Mutating a minibinder against a Vescimonas DUF1893 protein

The target was a DUF1893 domain-containing protein from Vescimonas.

Target sequence: MTDLERAKEALTTIDCTCALCRDEEVRTTQLRGVAPLLSWLEEGLSGWSVADRVVGAGAAWLYTLLHPAMVYAPVMSRRATAILTQYGVPYTCDEVAESILNRTGTGLCPMEEATANAADPQQALAAIRQKVQELRAMSGR

Starting binder sequence: MSELERAVVRVYRSFGSSEEEARRVAREVASKLSEEEKRRLLALLREALEEKDDFDAIYQRAQGRYAITALLRAKQ

Structure prediction before any mutation:
């Protein structure tokens, strides 16, 4: 089995939101959204094959900084695939969705909205970090 | 439309599908899945659509969308 195949198997057999595999070592997380990606950037992870539950533009921007060996998700947004392609991040997905909307369907999800004007990965990272801080402040965290 | 069909439409609309495409998928679910598969799928979609937190809702709806496509693929 490849590392990507191991990560995909873990995603389907373990209760997790994202799985990583490198040299047959598997890691999983139940953290939601972009939080695990931000944590892995701080850790300095690189070269892992990733199976993520869903990849939107926010996650895609972070993957351009993580330098994964490959990213899989059952569904990726159109914007996410464009970002991954532009920056040469290898990926595969089962389906491409036109967008990812917020819970009420009134607009884009928060990370899609926050990164809408980002021109490069560092601008996107700054926007994502700012948005996470804003959301934590609103929840009293 | 049945409750299941409405739930399928809401999930697909959450990912930017047109109303027409979302309804097409819902009709495919209604015609191809067994009653037991429909019952299990509806329970999963209800849970996904009840979620109030934007981050959890996106994750749960992605799970719902994957379940729909996996079940339909198994019928081909």
């Amino acid at each position: 089995m490849t590392d990507l195949e191991r990560a995909k198997e873990a995603l389907t057999t373990i209760d997790c939101t994202c799985a990583l595999c490198r040299d047959e070592e598997v890691r999983t997380t139940q953290l939601r959204g972009v939080a695990p990606l931000l944590s892995w950037l701080e850790e300095g992870l690189s070269g892992w094959s990733v199976a993520d539950r869903v990849v939107g533009a926010g996650a895609a921007w972070l993957y351009t900084l993580l330098h994964p060996a490959m990213v899989y998700a059952p569904v990726m947004s159109r914007r996410a695939t464009a970002i991954l392609t532009q920056y040469g991040v290898p990926y595969t997905c089962d389906e491409v969705a036109e967008s990812i909307l917020n819970r009420t369907g009134t607009g884009l999800c928060p990370m899609e909205e926050a990164t809408a004007n980002a021109a490069d990965p560092q601008q996107a990272l700054a926007a994502i970090r700012q948005k996470v801080q804003e959301l934590r402040a609103m929840s009293g965290r | 439309m049945s409750e299941l069909e409405r739930a399928v439409v809401r999930v697909y609309r959450s990912f930017g599908s047109s109303e027409e495409e979302a309804r097409r998928v819902a009709r495919e679910v209604a015609s191809k899945l067994s009653e037991e598969e429909k019952r299990r799928l509806l329970a999963l979609l209800r849970e996904a659509l009840e979620e109030k937190d934007d981050f959890d809702a996106i994750y749960q709806r992605a799970q719902g969308r994957y379940a729909i496509t996996a079940l339909l693929r198994a019928k081909q």

Every structure and outcome here was predicted by a model, and no binding was measured.

The first design changed the binder from R to M at position 61 and R to I at position 73, both in helix 4. R61 had lain against target R103 and hydrogen-bonded to its backbone, while R73 had only grazed target D94. Predicted affinity fell sharply. No reliable complex emerged, so neither mutation could be blamed individually, and the starting binder remained the parent.

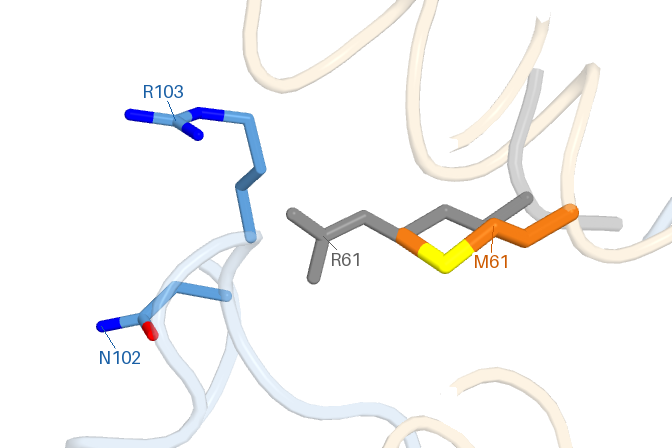
R to M at position 61 near target N102 and R103, with the old side chain gray, the new one orange and target residues blue. These views use one predicted model apiece and draw its polar contacts as dashes; the text follows the consensus of the predictions, so the two can differ.

Next came D to E at position 54, in helix 4, where the aspartate had hydrogen-bonded to the backbone of target R103. This design was expected to be a stronger binder and became the parent. E54 kept the bond and also rested against target N102, R103 and P110, probably thanks to its longer reach.

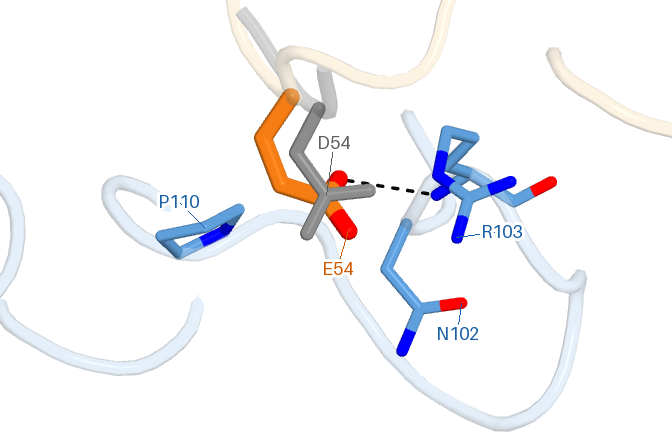
D to E at position 54, with target N102, R103 and P110.

F to D at position 55 was paired with Y to R at position 66. In helix 4, F55 had touched target G33, M111 and L135, and Y66 had touched target P74. The pair was predicted to be neutral and was not kept. D55 met only target R32, while R66 added a hydrogen bond to target Y72 and a salt bridge to D94. Gains and losses may have cancelled.

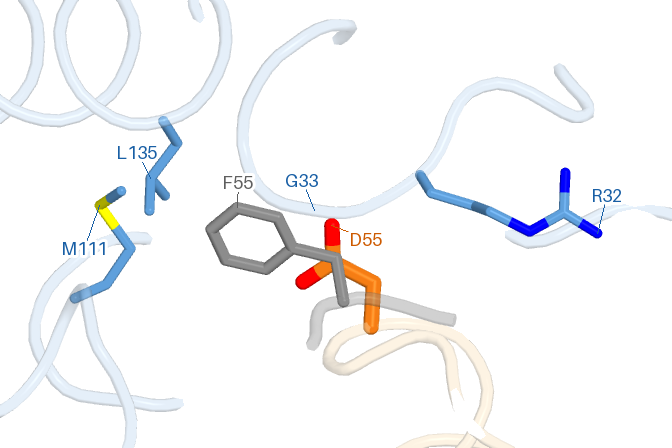
F to D at position 55, with target R32, G33, M111 and L135.

Farther along helix 4, T to K at position 69 replaced a threonine hydrogen-bonded to target E95. Predicted affinity fell. K69 formed a salt bridge with that same glutamate, so the contacts did not explain the decline.

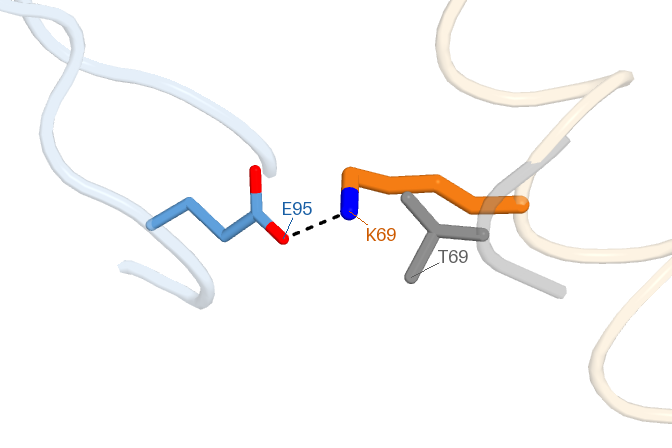
T to K at position 69, with target E95.

Another design combined S to G at position 14, in helix 1, with E to R at position 54. S14 had shared a backbone hydrogen bond with target L101, and E54 had contacted target N102, R103 and P110. This was a far poorer predicted binder, with no dependable placement on the target. Glycine may have loosened the helix, or target R103 may have repelled the arginine.

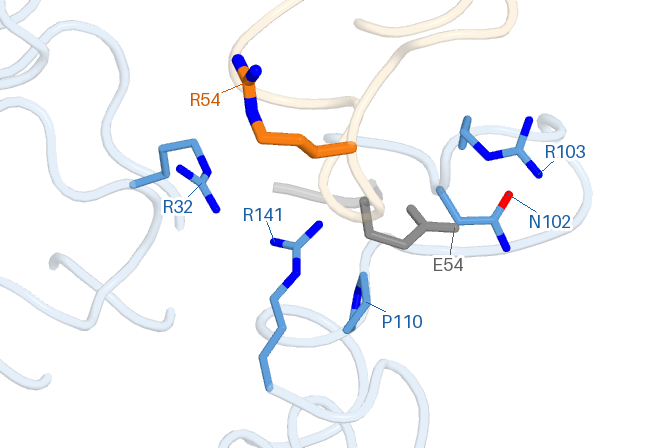
E to R at position 54, overlaid on the parent's pose, with target R32, N102, R103, P110 and R141.

S to R at position 14 was then tried with F to D at position 55. The serine had offered only its backbone bond to target L101, and the phenylalanine had covered target G33, M111 and L135. Predicted affinity rose greatly, and both mutations were carried forward. R14 kept the backbone bond, lay along target R103 to G105, and hydrogen-bonded to the backbones of R103 and T104. D55 sat against target R32 and G33. The added hold on the target loop plausibly contributed, although neither mutation was tested alone.

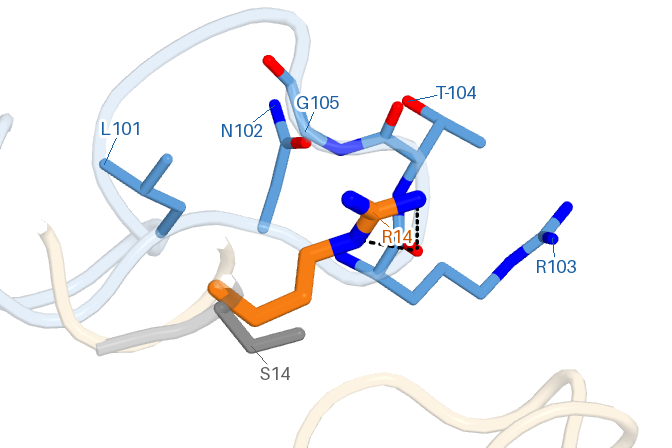
S to R at position 14, with target L101 to G105.

In this parent, binder R61 hydrogen-bonded to the backbone of target L101. Changing R to Q at position 61 was predicted to be strongly deleterious. The glutamine found no lasting partner, and binder R14 traded its bonds to target R103 and T104 for another to L101. The long arginine at 61 may therefore both hold the loop and help position its neighbor.

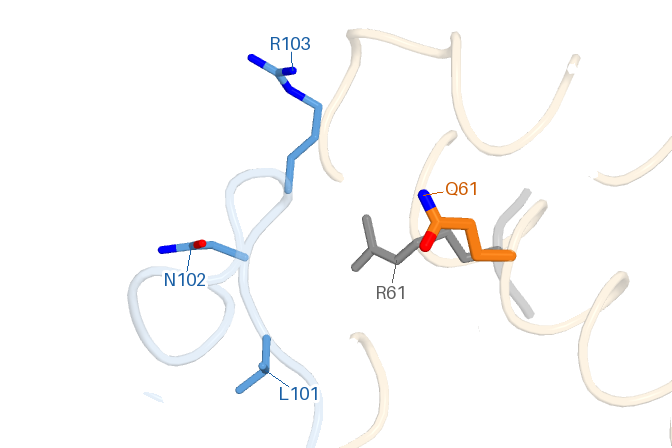
R to Q at position 61, with target L101, N102 and R103.

D to E at position 56, in helix 4, came with R to M at position 61. D56 had formed a salt bridge with target R32, and R61 had bonded to target L101. A much weaker binder was expected. E56 switched to target R53, binder D53 took over target R32, and M61 made no consistent contact. Binder R14 shifted as it had with glutamine at 61, suggesting that losing R61 mattered again.

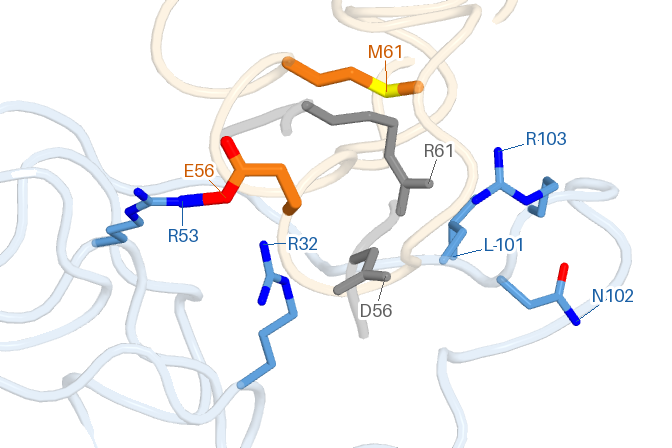
D to E at position 56 and R to M at position 61, with target R32, R53 and L101 to R103.

The next mutations were K to R at position 52, in a loop, and E to I at position 54. Both old residues had made hydrogen bonds with target R103. Predicted affinity dropped steeply. R52 scarcely reached that residue, and I54 preserved the glutamate's packing but not its bond. Packing alone was apparently no substitute for these polar contacts.

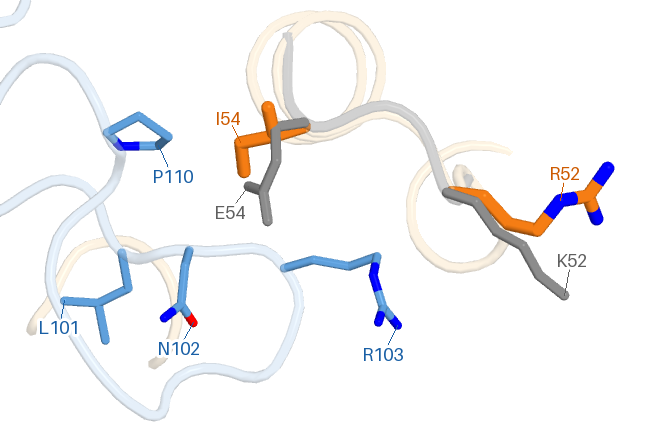
E to I at position 54 and K to R at position 52, with target L101 to R103 and P110.

G to D at position 16 accompanied R to K at position 61. The loop glycine had brushed target E98 and S99, while R61 had held the backbone of target L101. The pair was expected to hurt badly. D16 hydrogen-bonded to target S99, but binder F15 lost its backbone bond there, and K61 only skimmed the target. Positive charge at 61 may not be enough, though either mutation could have been responsible.

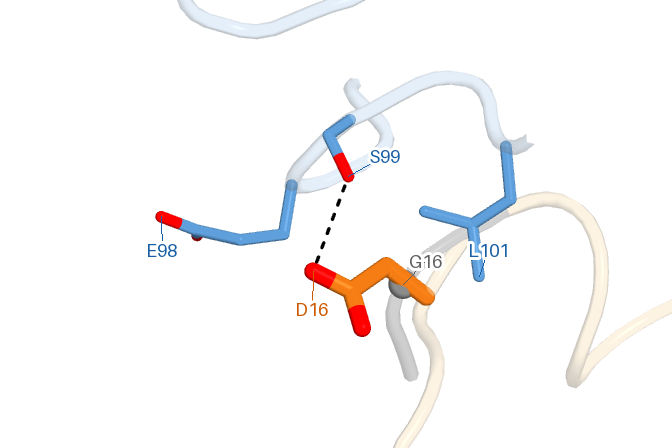
G to D at position 16, with target E98, S99 and L101.

Within helix 4, D to K at position 55 was joined by I to V at position 58. D55 had touched target R32 and G33, and I58 had touched target I100 and C109. The result was a poorer predicted binder. K55 kept the same neighbors, placing a positive charge beside an arginine, and the shorter V58 no longer reached target C109. Either could have carried a cost.

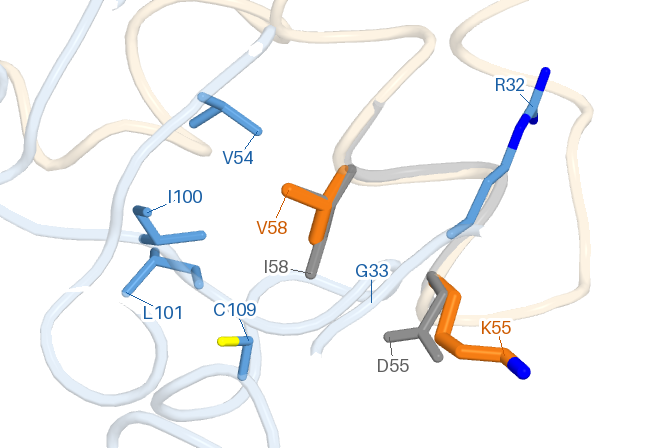
I to V at position 58 and D to K at position 55, with target R32, G33, I100 and C109.

E to K at position 54 and R to Y at position 65 followed. E54 had bonded to the backbone of target R103, while R65, also in helix 4, had touched target V75 and paired with E95. Predicted affinity fell a long way. K54 merely leaned on target R103, and Y65 met target V75 and A97. The lost hydrogen bond and salt bridge were likely causes.

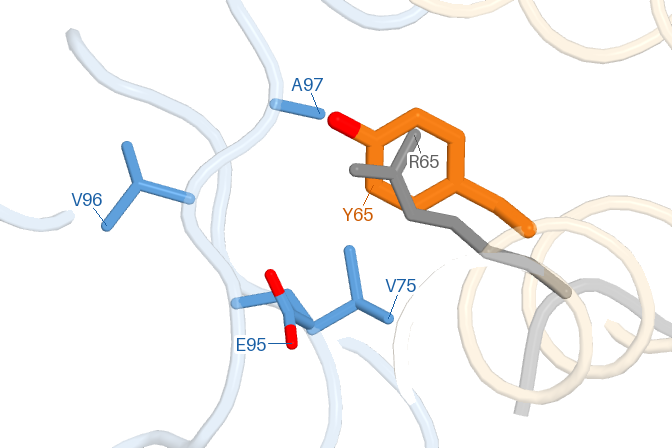
R to Y at position 65, with target V75, E95 and A97.

R to V at position 14 was combined with A to V at position 62. R14 had stretched along target R103 to G105, and A62, in helix 4, had rested on target V54. This design was expected to bind much more weakly. V14 retained only the backbone bond to target L101. V62 added contact with target V75, but binder I58 lost target I100 and C109, perhaps because the extra bulk displaced the helix.

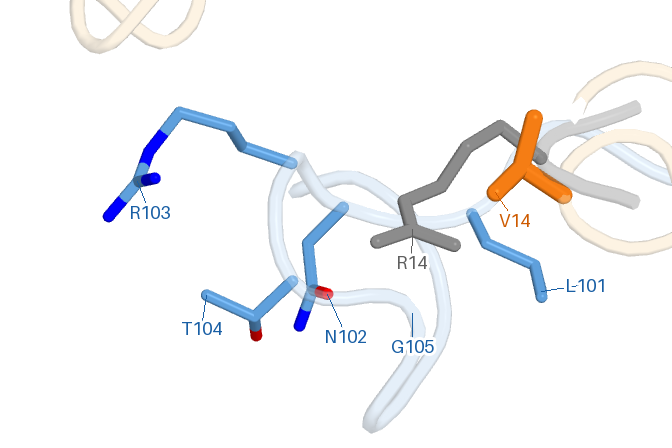
R to V at position 14, with target L101 to G105.

D to E at position 56 returned alongside Y to R at position 66. D56 had paired with target R32, and Y66 had touched target P74. Together they were predicted to be beneficial, and this design became the parent. R66 formed salt bridges with target D94 and E95 while lying against P74 and V75. E56 made little contact, leaving target R32 to binder D53. Arginine seemed to suit the acidic patch, but its earlier pairing had been neutral, so the benefit may depend on context.

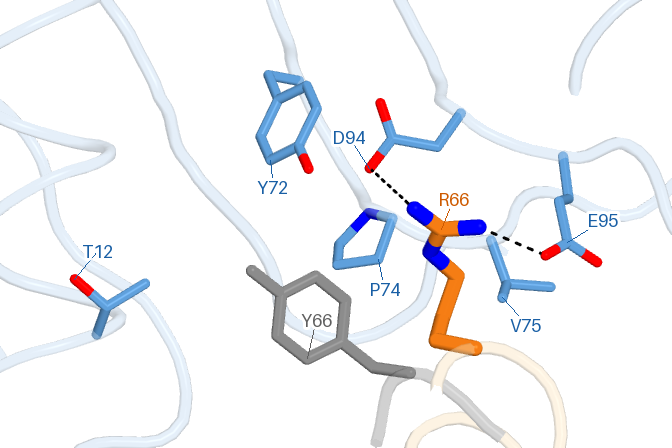
Y to R at position 66, with target P74, V75, D94 and E95.

R to Y at position 14 was tested with E to K at position 51. R14 had bonded to the backbone of target R103 and touched T104 and G105, while binder loop residue E51 had hardly met target R103. Predicted affinity declined sharply. Y14 settled on target I100 to N102 instead, binder R61 moved its bond from target L101 to R103, and K51 stayed peripheral. Losing the arginine's reach probably hurt, though the charge reversal could also have contributed.

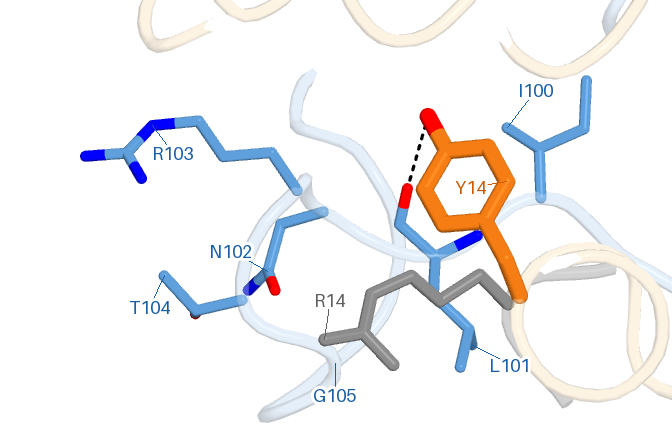
R to Y at position 14, with target I100 to G105.

Y to F at position 59 removed a hydroxyl from helix 4. The tyrosine had hydrogen-bonded to the backbone of target G33 and nestled among T17, R32, R53 and V54. The mutation was expected to hurt. F59 touched only target R53, suggesting that the hydroxyl had anchored the ring.

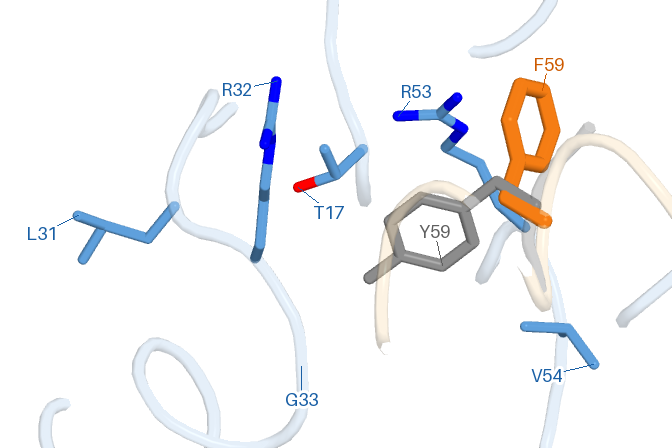
Y to F at position 59, with target T17, R32, G33, R53 and V54.

The best design overall carried S to R at position 14, D to E at position 54, F to D at position 55, D to E at position 56 and Y to R at position 66. It was a far better predicted binder than the start, with a confidently modelled interface.

Final binder sequence: MSELERAVVRVYRRFGSSEEEARRVAREVASKLSEEEKRRLLALLREALEEKDEDEAIYQRAQGRRAITALLRAKQ

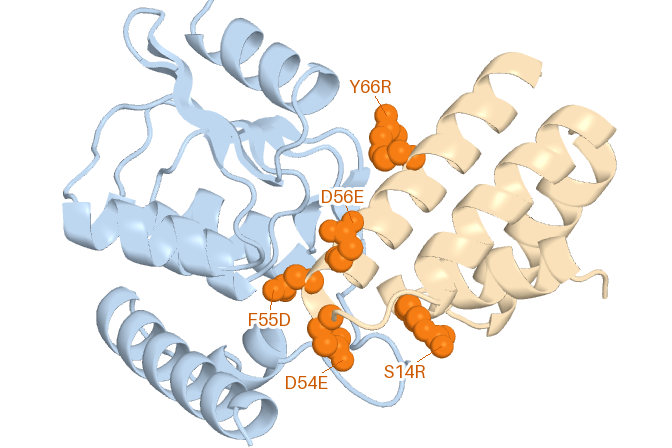
The final complex, with the target pale blue, the binder pale orange and side chains that differ from the start as orange spheres.

The predictions favored long polar side chains that hydrogen-bond to the backbone of the target loop from L101 to G105: arginine at binder positions 14 and 61, and glutamate at 54. Binder F15 and I58 supplied hydrophobic contact around target I100, and binder Y59 did better with its hydroxyl. Elsewhere the favored design matched charges, with binder D53 and D55 near target R32, and binder R65 and R66 at the acidic patch of target D94 and E95.

The predictions disfavored replacing binder R61, removing the hydroxyl at 59, or putting lysine at 69, despite its new salt bridge. With less certainty, because the mutations came in pairs, they also argued against valine or tyrosine at 14, basic or hydrophobic residues at 54, a shorter side chain at 58, a bulkier one at 62 and tyrosine at 65.